The target is the ribosome hibernation promoting factor of a Deltaproteobacteria bacterium, or possibly one domain of it. The site spans helices and nearby loop and strand residues, and the binder is a nanobody. All structures and outcomes here come from computation, with nothing measured in the laboratory.

Target: MWDALYSASHGSEMKIHIQKRNVEVTKILRAHVESRLGLALARFGERIGRVIVRFSDTNGRLNALDKRCQIDVGLRQRSVRVEDMDVDLFVAVDNATDRVSRSVARALEREHEWNKGSGDSRN

Starting binder: QVQLVESGGGLVQAGGSLRLSCAASGSIDGIYRMGWYRQAPGKQREVVATSSIDGITNYADSVKGRFTISRDNDKNTVDLQMNNLKPEDTADYYCRAVFPTGGGYHESYWGQGTQVTVSS

The predicted pose of the binder on its target:
């Protein structure tokens, strides 16, 4: 019982690789994206492979949305990539993490139906 | 259907202080992040300070130690106390409220802005 609480408070399940280009990634931003992704992807469990977050400054000359957060999630049969752009990296993270959860769910749902078509009754 | 009402801008001499206030009204349930952004003439809009519903704050490096954001989740207001103002703080200041709409998106609502001018 109390071991389960201890494990949850540790939060060391998913390894998230953070990359950056032309932008500062502060400790607060890193903690934010790691927390958001932990919550967003927790329900998928071990089906989540490598998670890569890429932050960049896209120069923003065409509009005011110059910061990018890209999230790449590896699954067993494919990968899911989403991104969002905003003047504020925290907002870009919020949007991208919400999109990735939905995109992963859809990708896993298609994977499940594909396996049904190839004789999922053995499972 | 969210309205943001900003107040507190004006003209102030360098070294002075101003307090900006922003109140959200309308369909405001679930506002996740509120904050202040600014845009000087000929420059891109930039983050000044933000606060999330769970109390995480973030500041631009140029304002740390001088500006303090405070959020009241019950009133859905966000204030920016601006101390030791400098001419480079001159800009239009915009309040922003961000909340999820379902379907994996966040919507943003912006105020009309309040001008801050810091004279030397």
């Amino acid at each position: 019982m109390w071991d389960a609480l201890y494990s949850a408070s540790h939060g060391s399940e998913m390894k998230i690789h953070i990359q950056k280009r032309n932008v500062e990634v502060t400790k607060i931003l890193r903690a934010h994206v790691e927390s958001r992704l932990g919550l967003a992807l927790a329900r998928f469990g071990e089906r989540i492979g490598r998670v890569i977050v890429r932050f960049s400054d896209t120069n923003g000359r065409l509009n005011a949305l110059d910061k990018r957060c890209q999230i790449d999630v590896g699954l067993r049969q494919r990968s899911v990539r989403v991104e969002d752009m905003d003047v504020d990296l925290f907002v870009a993270v919020d949007n991208a993490t919400d999109r990735v959860s939905r995109s992963v769910a859809r990708a896993l749902e298609r994977e499940h139906e594909w396996n049904k078509g190839s004789g999922d009754s053995r499972n | 259907q969210v309205q943001l009402v900003e107040s507190g801008g004006g003209l102030v001499q360098a070294g002075g202080s101003l307090r900006l206030s922003c109140a959200a009204s309308g369909s405001i349930d679930g506002i996740y992040r509120m904050g202040w952004y600014r845009q000087a003439p000929g420059k891109q809009r930039e983050v000044v300070a933000t606060s999330s519903i769970d109390g995480i704050t973030n500041y631009a490096d140029s304002v740390k130690g001088r500006f303090t954001i405070s959020r009241d989740n019950d009133k859905n207001t966000v204030d920016l106390q601006m101390n030791n103002l400098k001419p480079e703080d001159t800009a239009d200041y915009y309040c922003r409220a961000v909340f999820p709409t379902g379907g994996g998106y966040h919507e943003s609502y912006w105020g009309q802005g309040t001008q801050v001018t810091v004279s030397s």

Each trial is compared with the reference, the best design so far. Changes are always in the binder.

## Trial 1

Problem: Tyr32 in CDR1 rests on target Asp94, while Arg96 in CDR3 salt-bridges target Asp86 and touches Val91. What does Y32I+R96Y do?

Solution: It ranks far lower, with no reliable pose. Losing the salt bridge may contribute, but the two changes are not separated.

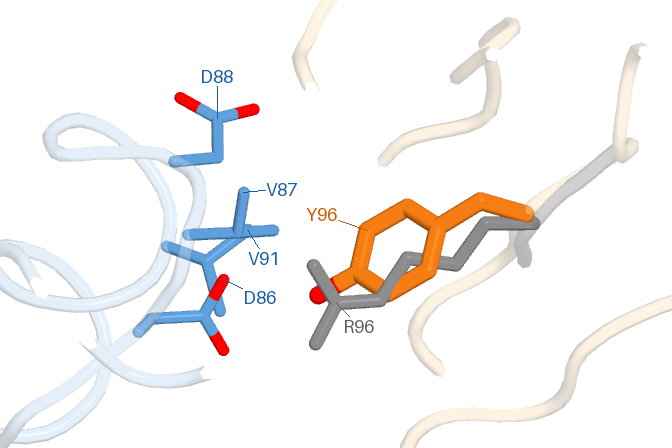
R96Y laid onto the reference pose near target Asp86 and Val91, with the old side chain gray, the new orange and target residues blue. These views use one predicted model apiece and draw its polar contacts as dashes; the discussion ignores those that don't recur across predictions.

## Trial 2

Problem: Arg33 in CDR1 hydrogen-bonds to target His32, lies against Phe90 and salt-bridges Asp94. Thr57 in CDR2 grazes target Ile28. How does R33S+T57V fare?

Solution: Computed binding drops sharply, and the binder cannot be placed with confidence. Serine probably lacks the reach and charge to replace arginine, though T57V may share the blame.

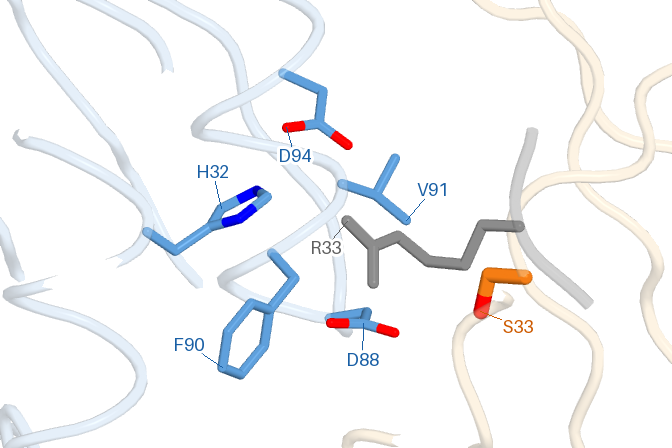
R33S near target His32, Phe90 and Asp94.

## Trial 3

Problem: Asn58 in CDR2 sits against target Phe90. What follows from N58Y?

Solution: The ranking hardly moves, so the reference stays. Tyrosine also meets Phe90, but binder Arg33 loses its bonds to target His32 and Asp94, perhaps cancelling any benefit from the ring.

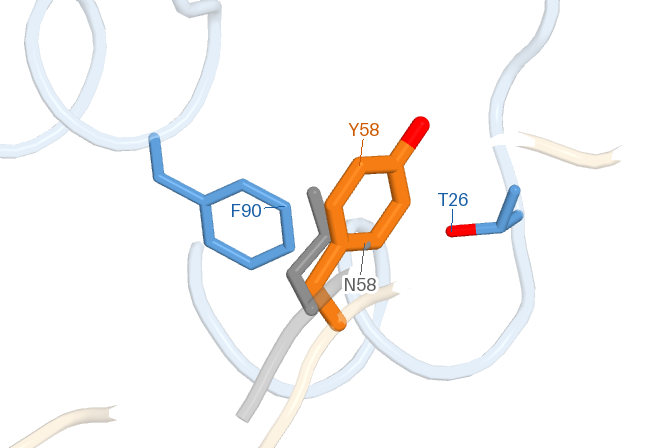
N58Y beside target Thr26 and Phe90.

## Trial 4

Problem: In CDR3, Tyr105 brushes target Asn95 and Arg99, and Glu107 has no lasting contact. What does Y105R+E107K do?

Solution: This is a better predicted binder and becomes the reference. Arg105 salt-bridges target Asp84 and leans on Asn95, while Lys107 remains free. Binder Gln44 gains contact with target Asp66, although Arg33 and His106 give up some of theirs. Both changes add positive charge near an acidic surface, so either could help.

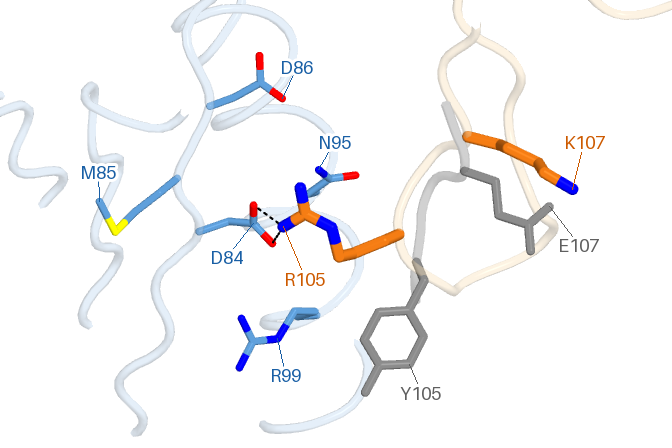
Y105R+E107K with target Asp84, Asn95 and Arg99.

## Trial 5

Problem: Arg33 meets target Phe90 and Asp94, and Arg105 meets target Asp84 and Asn95. How does R33W+R105H compare?

Solution: It ranks far lower and yields no dependable pose. Each change removes a salt-bridging arginine, and the largely neutral rings probably cannot substitute.

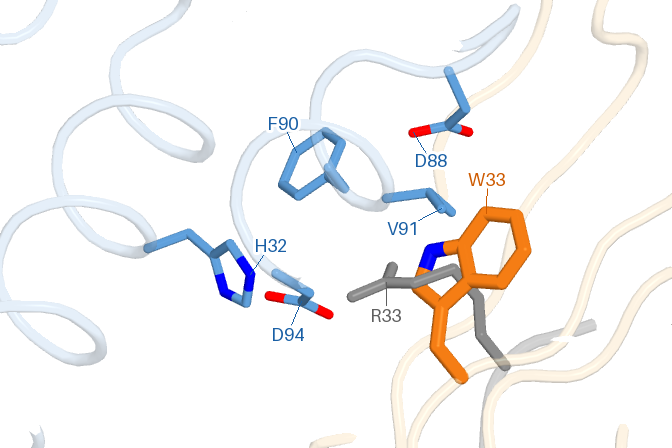
R33W near target Phe90 and Asp94.

## Trial 6

Problem: Thr50 in CDR2 only just reaches target Asp88. What happens with T50I?

Solution: Computed binding goes down steeply. Ile50 still only grazes Asp88. Binder Arg33 gains a salt bridge to that aspartate, but Asn58 leaves target Phe90. A bulkier, nonpolar group probably fits badly beside the carboxylate.

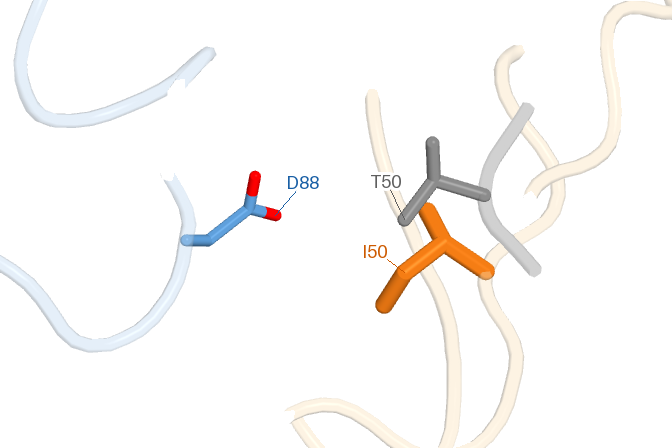
T50I beside target Asp88.

## Trial 7

Problem: Arg96 pairs with target Asp86 and touches Val91. What is the effect of R96T?

Solution: The variant is a far poorer predicted binder, with no trustworthy pose. This single change shows that Arg96 matters, probably because its long, positive side chain can reach Asp86.

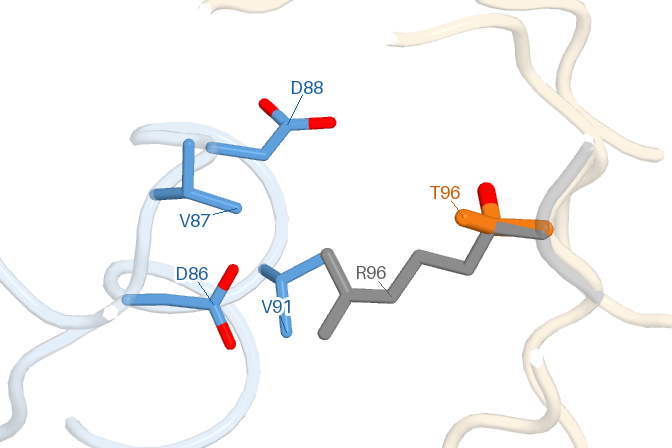
R96T laid onto the reference pose near target Asp86 and Val91.

## Trial 8

Problem: Tyr32 now touches and hydrogen-bonds to target Asp94, and Arg96 still bridges to target Asp86. Where does Y32K+R96K rank?

Solution: Far lower, and the pose is uncertain. Lysine keeps the charge at 96, so arginine's reach and flat, hydrogen-bonding tip may matter, but Y32K could also be responsible.

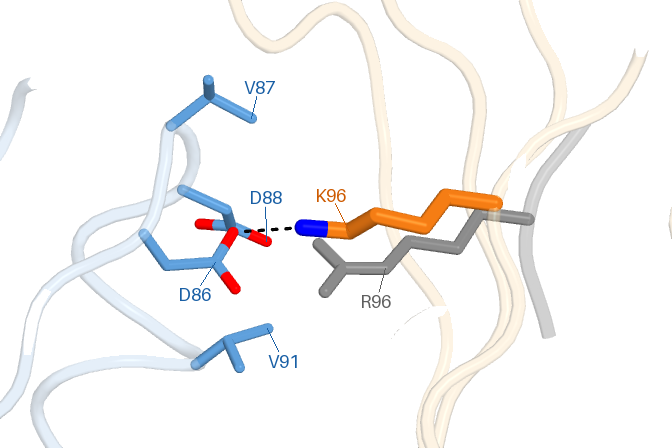
R96K near target Asp86 and Val91.

## Trial 9

Problem: Tyr32 bonds to target Asp94. His106 in CDR3 touches that residue too, and hydrogen-bonds to target Asp98 and, through the backbone, Asn95. What does Y32N+H106Y do?

Solution: Computed binding is about level, and the reference stays. Asn32 makes no lasting contact, and binder Gly103 loses its bond to target Arg102. Tyr106 keeps the Asp94 and Asn95 contacts and hydrogen-bonds to target Arg36, so gains and losses may balance.

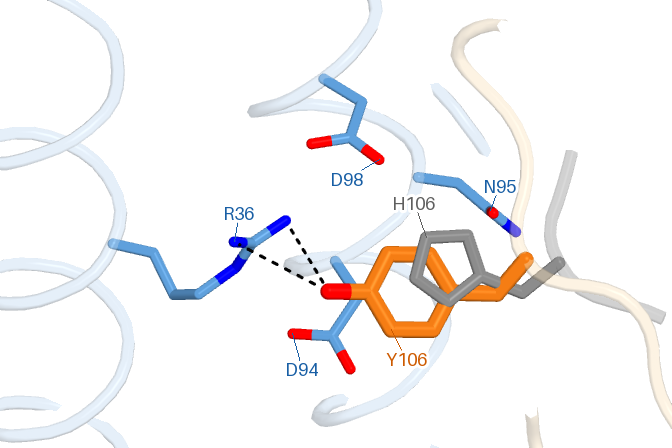
H106Y among target Arg36, Asp94, Asn95 and Asp98.

## Trial 10

Problem: Gly103 in CDR3 makes a backbone hydrogen bond to target Arg102, and Arg105 pairs with target Asp84. How does G103Y+R105D fare?

Solution: It ranks lower. Neither new residue holds a contact, and binder His106 loses its hydrogen bonds. Asp105 may be repelled by target Asp84, and replacing glycine may restrict the loop.

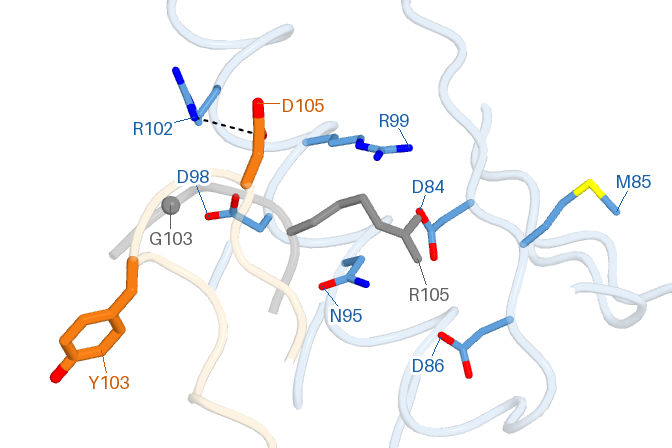
G103Y+R105D with target Asp84, Asn95 and Arg102.

## Trial 11

Problem: Asn58 lies against target Phe90. What comes of N58K?

Solution: Computed binding falls a long way, leaving no reliable pose. Since neutral tyrosine is tolerated here, the likely trouble is a charge beside the hydrophobic Phe90.

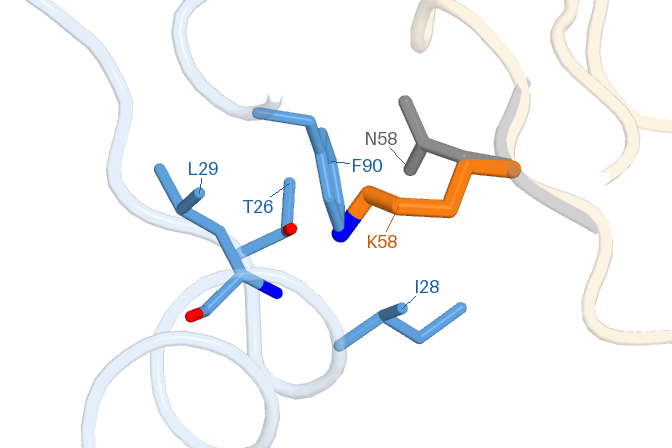
N58K laid onto the reference pose near target Ile28, Leu29 and Phe90.

## Trial 12

Problem: Thr50 makes only glancing contact with target Asp88. What does T50S do?

Solution: It ranks higher and becomes the reference. Ser50 hydrogen-bonds to Asp88, perhaps because dropping the methyl group lets the hydroxyl turn toward it. Binder Tyr32 and Arg33 gain hydrogen bonds to target Arg36 and His32, respectively. Some contacts lapse, including the salt bridge from Arg105 to target Asp84.

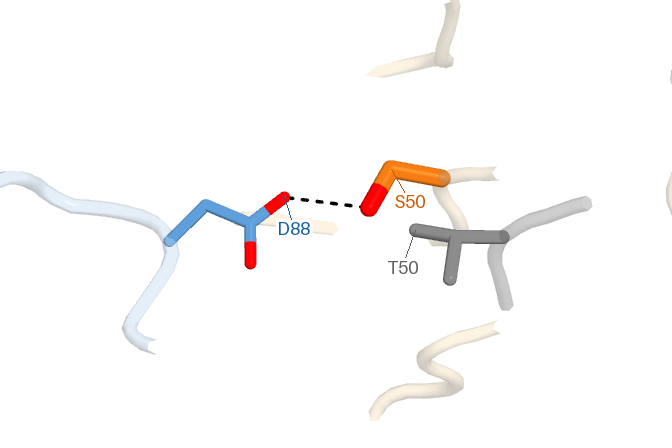
T50S beside target Asp88.

## Trial 13

Problem: In this reference, His106 has no persistent target contact. How does H106F compare?

Solution: It is a much poorer predicted binder. Phe106 lies against target Asp94, Asn95 and Asp98, and binder Arg105 regains its salt bridge. However, Tyr32 loses target Arg36 and Ser50 loses its bond to target Asp88. Seating the ring may shift the binder away from those partners.

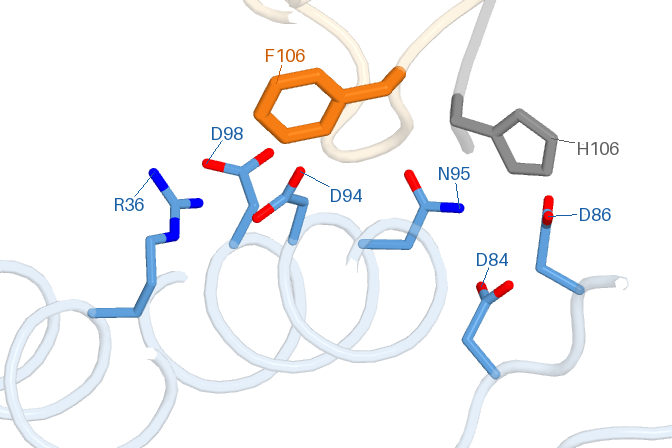
H106F with target Arg36, Asp94, Asn95 and Asp98.

## Trial 14

Problem: Ser50 and Asn58 both hydrogen-bond to target Asp88, and Asn58 also touches target Phe90. What does S50N+N58G do?

Solution: Computed binding goes down. Asn50 keeps the Asp88 bond and reaches Phe90, but Gly58 scarcely meets that ring, and binder Ile56 comes off target His32 and Phe90. Looser CDR2 packing is a plausible cause, though neither change is tested alone.

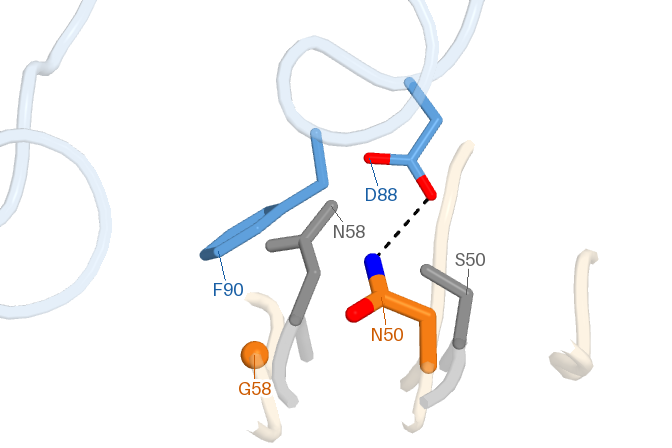
S50N+N58G beside target Asp88 and Phe90.

## Trial 15

Problem: Arg33 engages target His32, Phe90 and Asp94, while His106 has no steady partner. Where does R33Y+H106N rank?

Solution: It ranks far lower. Tyr33 hydrogen-bonds to target His32 and Asp94, and Asn106 to target Asn95, but the Asp94 salt bridge is gone, and binder Tyr32 and Ile56 lose packing. The new neutral bonds probably cannot repay those losses.

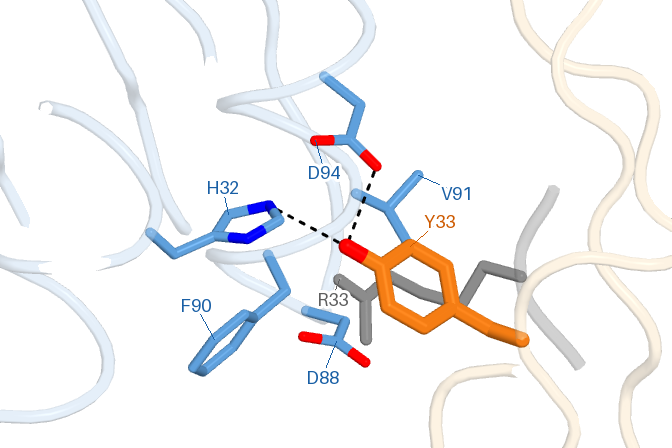
R33Y near target His32, Phe90 and Asp94.

## The final design

The best design comes from trial 12, carries T50S+Y105R+E107K and ranks far higher than the start, with a confidently predicted interface.

Final binder: QVQLVESGGGLVQAGGSLRLSCAASGSIDGIYRMGWYRQAPGKQREVVASSSIDGITNYADSVKGRFTISRDNDKNTVDLQMNNLKPEDTADYYCRAVFPTGGGRHKSYWGQGTQVTVSS

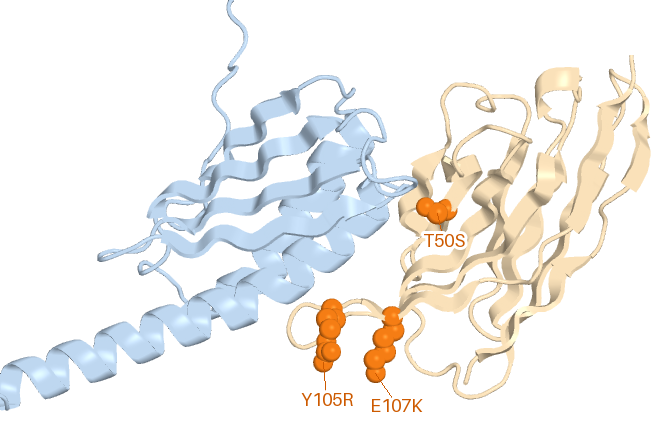
The final complex, with the target pale blue, the binder pale orange and the changed side chains as orange spheres.

The predictions favor a binder that meets the target's aspartates with positive charges and hydrogen-bond donors: Arg33 for target Asp94, Arg96 for target Asp86, and a small Ser50, alongside Tyr37 and Asn58, for target Asp88. Ile56 and a neutral side chain at 58 cover target Phe90, while Tyr32 reaches target Arg36. Arg105 and Lys107 are favored as a pair, possibly for their overall charge, since neither holds a steady contact in the final model.

The predictions disfavor isoleucine at 50, lysine at 58, threonine at 96 and phenylalanine at 106. Replacing Arg33 or putting an acid at 105 also looks costly, though both are seen only alongside other changes.